# Point mutations in a minibinder against TrpR, YerC/YecD

The target is the bacterial protein TrpR, YerC/YecD, or possibly one domain of it.

Target sequence: MTDQITSPQTTELFEAMLSLKTVDECRSFFRDLCTIGEIEAMTERFQVAKLIDQKIPYREISRQTGSSTATITRVAHWMHHGMGGYRLMLDRAT

Starting binder sequence: SEAFEKEIRILRELLALFEENASDLIDEFNQNGGKVNEEDLEELYPILTYKLKKLEKMGADRDEDVRELYEGFSEVFEKVEELREKVAQ

Co-folded model of the target and the binder:
């Protein structure tokens, strides 16, 4: 595990995220913080993760989402061998 | 064990994805005058390194299924490293 995500500055960012209370607050903060492209990329990854969780075959995910092989591969890797963050959030959504 | 067998199945599925991804990047390089999405390429390298370390820990020298996966991921790693060197030129 890399320590790049444990700096005091990164922790401060995560604490700010924890303070968000509504979808509208998230829209405001992420729009200020991120480019539209970054938001779209994060949204795409989350949708791919949801489809993987639903056991939809990877090639069908590509067809449904238009996601590249690289995007699907990255999400699959992190879902299976990552920090458990995708699993955590997907379990909360059900 | 059941957990071990599940992990082998997951790794086989991932290997197939990594093989396809590497092939797509190589095709992109060849078709676009030596240009690829460099972010995709650079992120793939450390993930493959992680997979190889994981397979070593799982017993690539003691289990035939783990050894086969190690060899497969090693082949992908070699292709990605060669491509990465070409792009850096």
């Amino acid at each position: 595990m890399t320590d790049q995500i444990t700096s005091p500055q990164t922790t401060e960012l995560f604490e700010a995220m924890l303070s968000l209370k509504t979808v509208d607050e998230c829209r405001s903060f992420f729009r200020d913080l991120c480019t539209i492209g970054e938001i779209e990329a994060m949204t795409e990854r989350f949708q791919v993760a949801k489809l993987i969780d639903q056991k939809i075959p990877y090639r069908e995910i590509s067809r449904q989402t238009g996601s590249s092989t690289a995007t699907i591969t990255r999400v699959a890797h992190w879902m299976h061998h990552g920090m458990g963050g995708y699993r955590l959030m997907l379990d909360r959504a059900t | 064990s059941e957990a071990f067998e599940k992990e082998i199945r997951i790794l086989r599925e991932l290997l197939a994805l990594f093989e396809e991804n590497a092939s797509d990047l190589i095709d992109e390089f060849n078709q676009n005058g030596g240009k690829v999405n460099e972010e995709d390429l650079e992120e793939l390298y450390p993930i493959l390194t992680y997979k190889l370390k994981k397979l070593e820990k799982m017993g690539a020298d003691r289990d035939e299924d783990v050894r086969e996966l190690y060899e497969g991921f090693s082949e992908v790693f070699e292709k990605v490293e060669e491509l990465r060197e070409k792009v850096a030129q």

All structures and outcomes below are computed rather than measured, so every effect on binding is a prediction.

## 1. p.Lys51Thr

Lys51, in binder helix 2, hydrogen-bonds to target His77 and His81 and rests against His77. With p.Lys51Thr, the binder is predicted to grip the target about as well, and the starting design remains the running best. Thr51 only grazes His77, and binder Leu11 loses contact with His81, suggesting that the lysine's hydrogen bonds bring little net benefit.

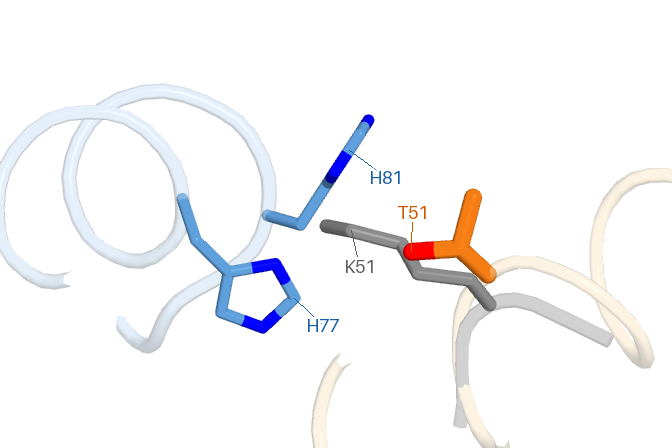
Binder p.Lys51Thr, with the old side chain in gray, the new one in orange, and target His77 and His81 in blue. Each close-up shows one of several predicted models, with close polar atoms joined by dashes; the text follows the consensus of the predictions, so the two can differ.

## 2. p.Ile10Tyr

Ile10, in binder helix 1, lies against target His80. When p.Ile10Tyr is introduced, predicted affinity falls, and Ile10 stays. The variant cannot be placed reliably on the target, so contacts offer no explanation.

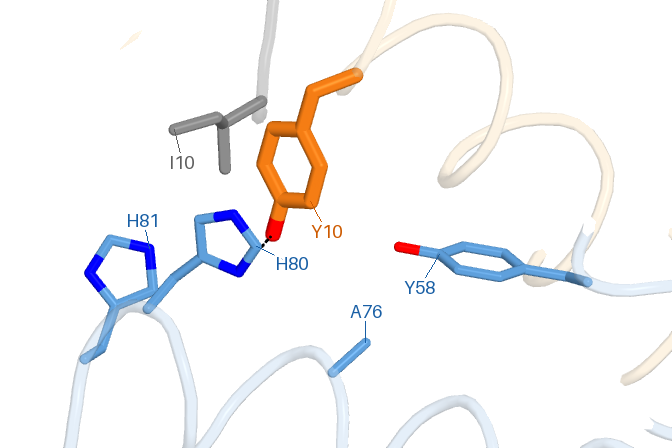
Binder p.Ile10Tyr with target Tyr58, Ala76, His80 and His81.

## 3. p.Glu7His

Glu7, in binder helix 1, touches target His81 and hydrogen-bonds to it. Given p.Glu7His, the binder is expected to bind less well, and the mutation is dropped. The modelled arrangement is uncertain, so a need for the carboxylate as a hydrogen-bond acceptor remains conjecture.

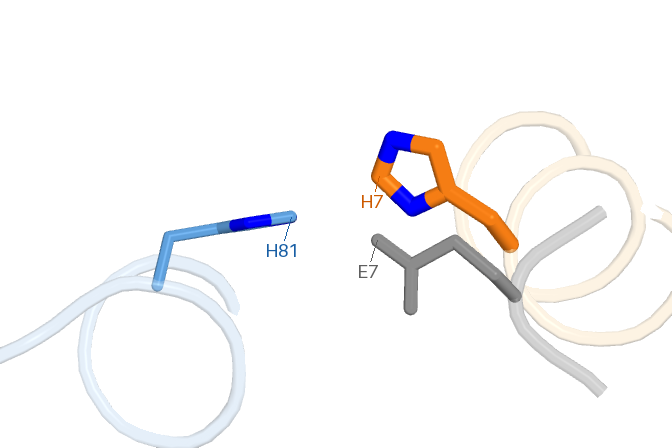
Binder p.Glu7His with target His81.

## 4. p.Lys51Tyr

Tyrosine replaces binder Lys51, the hydrogen-bond partner of target His77 and His81. With p.Lys51Tyr, the binder is predicted to grip the target better, and this variant becomes the running best. Tyr51 keeps the hydrogen bonds and packs against both histidines, although binder Leu11 loses contact with His81. The gain plausibly comes from a rigid ring that adds packing surface while presenting a polar hydroxyl.

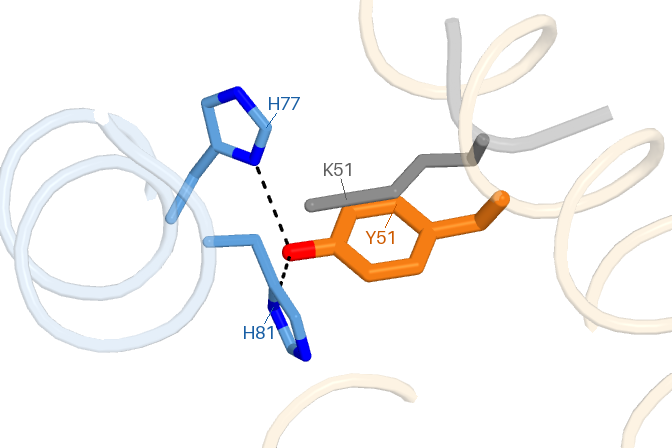
Binder p.Lys51Tyr with target His77 and His81.

## 5. p.Tyr51Leu

Binder Tyr51 both packs against and hydrogen-bonds to target His77 and His81. When p.Tyr51Leu is introduced, computed affinity falls, so Tyr51 is retained. Leu51 touches only His77 and makes no hydrogen bond, while binder Leu14 loses contact with target His80. Hydrophobicity alone apparently cannot replace tyrosine's reach and polar tip.

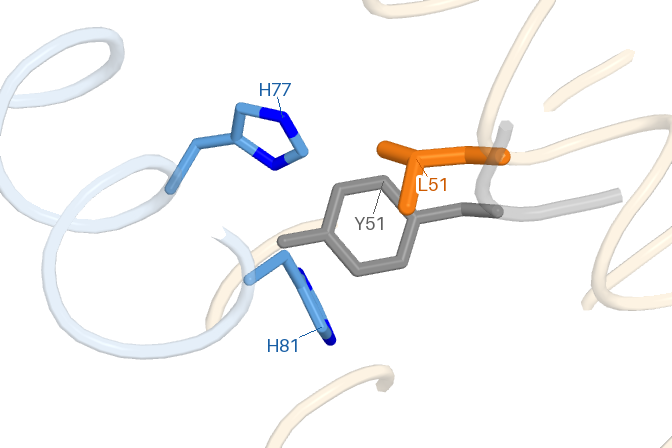
Binder p.Tyr51Leu with target His77 and His81.

## 6. p.Phe18Glu

Phe18, in binder helix 1, sits against target Thr73. Given p.Phe18Glu, the binder is expected to bind far worse, and Phe18 stays. No dependable model of the complex emerges, but placing a charge where a hydrophobic ring covers the target may be costly.

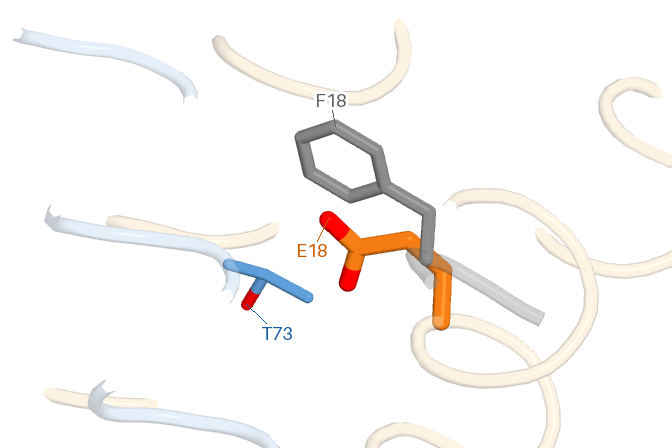
Binder p.Phe18Glu with target Thr73.

## 7. p.Asp63Asn

Asp63 lies in a binder loop and has no persistent target contact. With p.Asp63Asn, the predicted grip is about the same, and the running best is unchanged. Asn63 is likewise unengaged, so this charge seems unimportant to the interface.

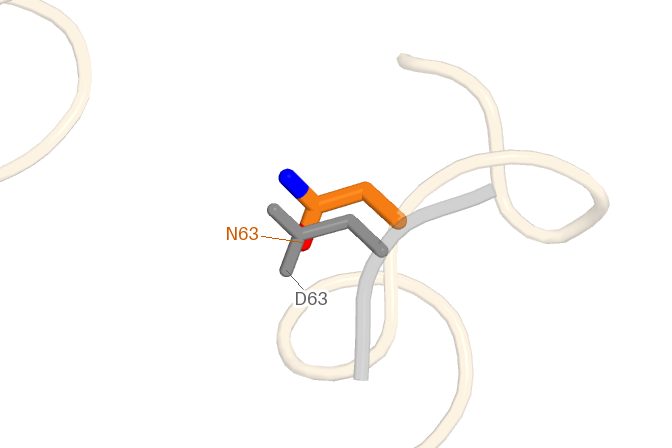
Binder p.Asp63Asn, with no target residue near enough to draw.

## 8. p.Leu55Gly

Leu55, in binder helix 2, does not consistently touch the target. When p.Leu55Gly is introduced, predicted affinity holds, and the mutation is not carried forward. Gly55 makes no lasting contact either, which may explain the tolerance, although glycine generally destabilizes helices.

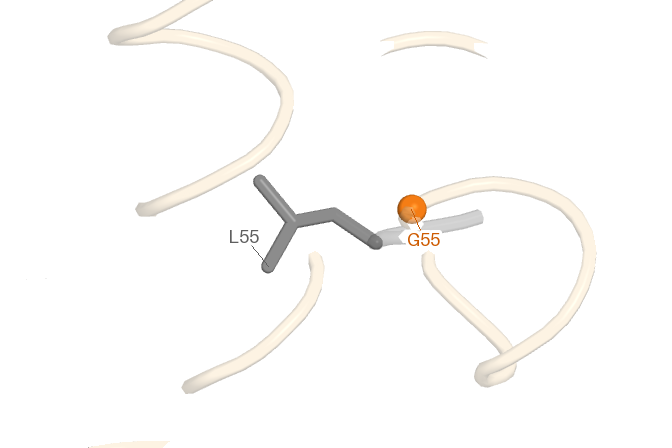
Binder p.Leu55Gly, with no target residue near enough to draw.

## 9. p.Tyr50Phe

Tyr50, in binder helix 2, leans on target His77 and His81. Given p.Tyr50Phe, the binder is expected to bind much as before, and Tyr50 stays. Phe50 meets the same histidines, suggesting that the ring supplies the contact and the hydroxyl is dispensable.

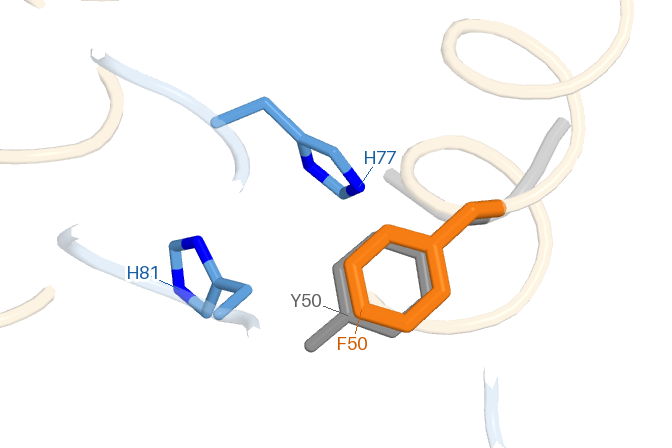
Binder p.Tyr50Phe with target His77 and His81.

## 10. p.Leu17Phe

Leu17, in binder helix 1, nestles among target Tyr58, Ile72 and Thr73. With p.Leu17Phe, the binder is predicted to grip less well, so leucine is kept. Phe17 still touches Tyr58 but exchanges Ile72 and Thr73 for target Ala76. The flat ring probably fits this patch less closely than a branched side chain.

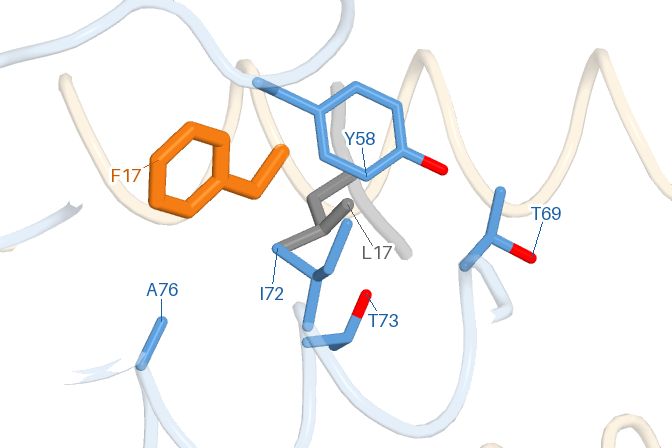
Binder p.Leu17Phe with target Tyr58, Thr69, Ile72, Thr73 and Ala76.

## 11. p.Pro46Asp

Pro46, in binder helix 2, makes no sustained contact with the target. When p.Pro46Asp is introduced, predicted affinity rises sharply, and this variant, which also carries Tyr51, becomes the running best. Asp46 has no sustained contact either, although binder Leu14 now reaches target Tyr58.

The contacts alone do not explain so large a gain. Proline lacks the backbone amide hydrogen that a helix uses, so its removal may regularize the segment bearing binder Glu43, Ile47, Tyr50 and Tyr51. A contribution from the new negative charge cannot be excluded.

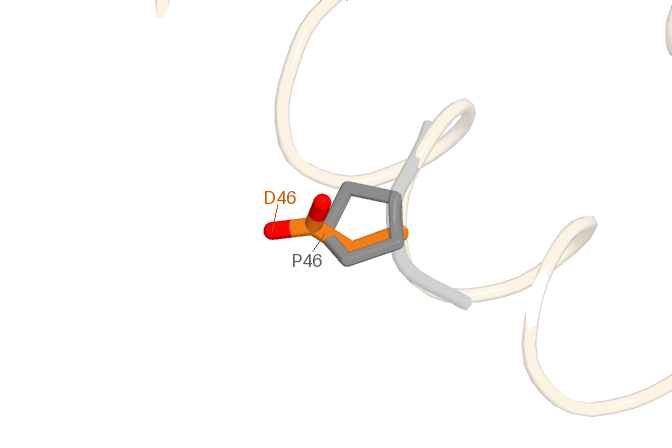
Binder p.Pro46Asp, with no target residue near enough to draw.

## 12. p.Asn21Trp

In the running best, Asn21 of binder helix 1 contacts target Thr69 and Ala70 and hydrogen-bonds to target Thr73. Given p.Asn21Trp, the binder is expected to bind far worse, and Asn21 stays.

Trp21 touches Ala70 and Thr73 without the hydrogen bond. Binder Asp40 leaves Ala70 for a salt bridge with target Arg74, and binder Leu14 loses target Tyr58. The bulky indole seems to disturb a close fit suited to a small polar residue.

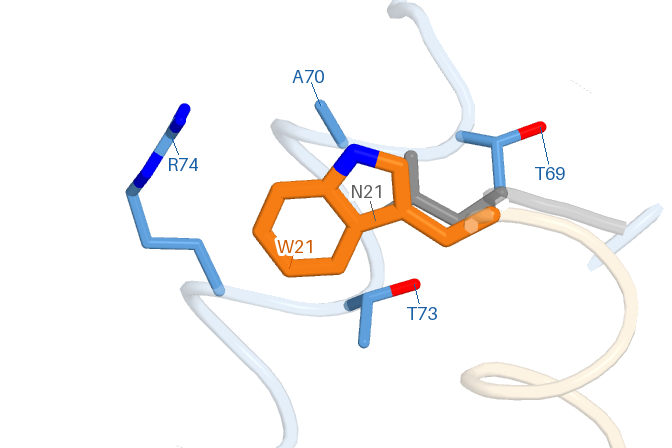
Binder p.Asn21Trp with target Thr69, Ala70, Thr73 and Arg74.

## 13. p.Ile10Phe

Phenylalanine replaces binder Ile10, which rests on target His80. With p.Ile10Phe, the modelled grip is far weaker, and the mutation is discarded. Phe10 still meets His80, and binder Tyr50 gains a hydrogen bond to target His81. However, binder Glu7 loses its bond to His81 and binder Leu14 loses His80, suggesting that the ring displaces its neighbours.

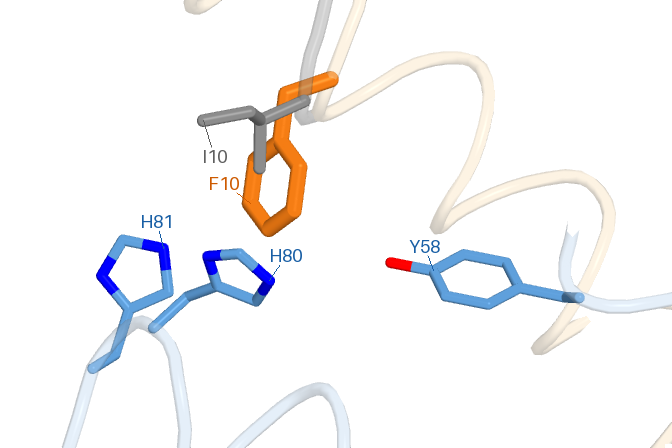
Binder p.Ile10Phe with target Tyr58, His80 and His81.

## 14. p.Phe29Tyr

Phe29, in binder helix 1, has no regular partner on the target. When p.Phe29Tyr is introduced, computed affinity holds, and the running best stands. Tyr29 finds no partner either, so the added hydroxyl probably lies outside the interface.

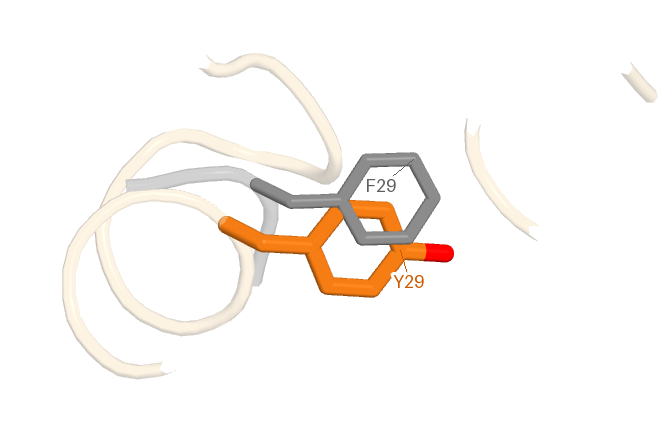
Binder p.Phe29Tyr, with no target residue near enough to draw.

## 15. p.Leu17Met

Methionine replaces binder Leu17, which contacts target Tyr58, Ile72 and Thr73. Given p.Leu17Met, the binder is expected to bind much more weakly, and Leu17 is retained. Met17 touches target Tyr58, Thr69 and Thr73 but, like phenylalanine, misses Ile72. Leucine's shape therefore appears to matter beyond its hydrophobicity.

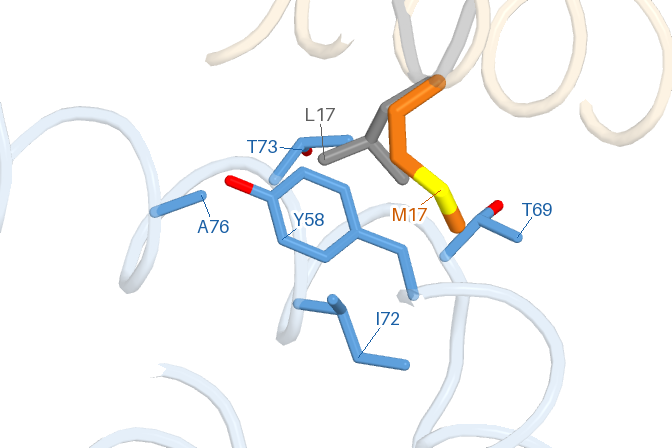
Binder p.Leu17Met with target Tyr58, Thr69, Ile72, Thr73 and Ala76.

## 16. p.Ile10Arg

Arginine replaces binder Ile10 at its contact with target His80. With p.Ile10Arg, the binder is predicted to grip less well, and Ile10 stays. Arg10 maintains that contact, but binder Glu7 again loses its hydrogen bond to target His81. Tyrosine, phenylalanine and arginine are all larger than isoleucine, which points to limited room here.

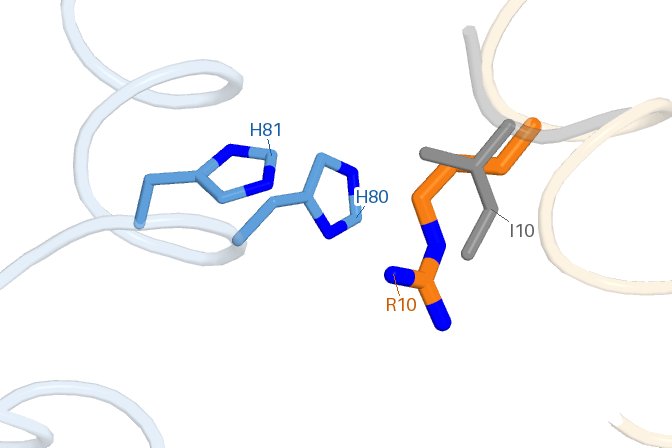
Binder p.Ile10Arg with target His80 and His81.

## 17. p.Asn21Met

Binder Asn21 lies against target Thr69 and Ala70 and hydrogen-bonds to target Thr73. When p.Asn21Met is introduced, predicted affinity falls steeply, and the running best is unchanged.

Met21 spreads over target Tyr58, Thr69, Ile72 and Thr73 without the hydrogen bond. Binder Leu17 loses Ile72 and Thr73, and binder Leu14 loses Tyr58. Binder Glu13 gains a salt bridge to target Lys55, and binder Glu20 gains packing against target Tyr58 and Arg59, but these evidently do not compensate. As with tryptophan, a larger side chain seems to sacrifice a polar contact and disrupt nearby packing.

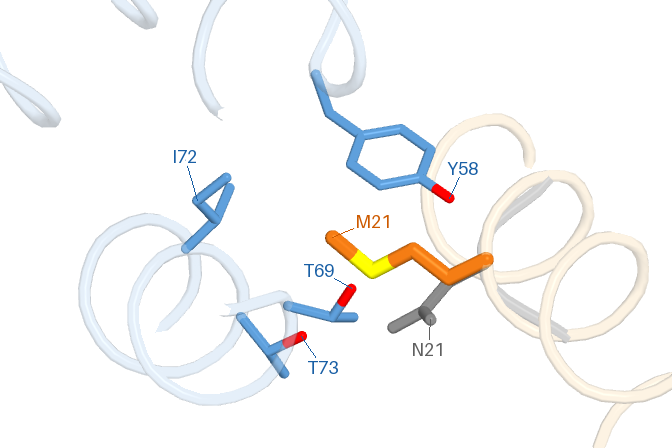
Binder p.Asn21Met, with the old binder superposed on the new pose, beside target Tyr58, Thr69, Ile72 and Thr73.

## Final design and target preferences

The best design overall carries p.Pro46Asp and p.Lys51Tyr. It is predicted to bind far better than the starting design, and its interface is modelled with confidence.

Final binder sequence: SEAFEKEIRILRELLALFEENASDLIDEFNQNGGKVNEEDLEELYDILTYYLKKLEKMGADRDEDVRELYEGFSEVFEKVEELREKVAQ

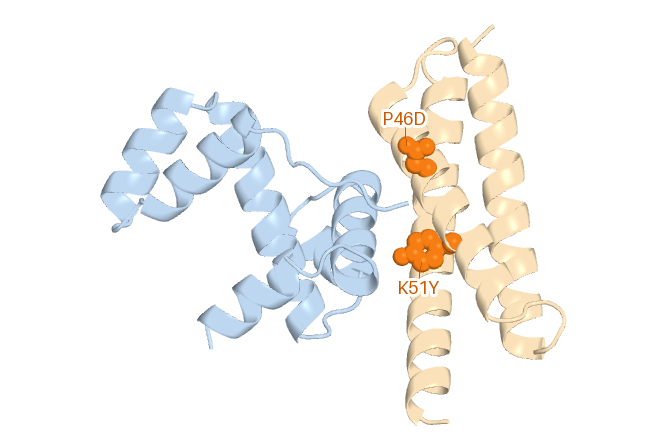
The whole final complex, with the target in pale blue, the binder in pale orange, and the mutated side chains Asp46 and Tyr51 as orange spheres.

Against this helical target surface, the predictions favor branched aliphatic side chains along binder helix 1: Ile10 on target His80, Leu14 on target Tyr58, Ala76 and His80, and Leu17 on target Tyr58, Ile72 and Thr73. They also favor hydrophobic Phe18 and small, polar Asn21 on the binder, both facing Thr73. Binder Glu7, which hydrogen-bonds to target His81, is preferred over histidine. Binder Glu20 and Glu43 form salt bridges with target Arg59 and Arg74, respectively, and binder Asp24 hydrogen-bonds to target Thr69, although no variant tests these positions.

On binder helix 2, the predictions favor aromatic rings facing target His77 and His81: tyrosine or phenylalanine at position 50, and tyrosine, which both packs and hydrogen-bonds, at 51. Aspartate is strongly preferred to proline at 46, despite having no lasting target contact.

The predictions disfavor larger side chains at binder positions 10 and 21, phenylalanine or methionine at 17, glutamate at 18, and leucine in place of Tyr51. The mutations tried at binder positions 29, 55 and 63 make little predicted difference.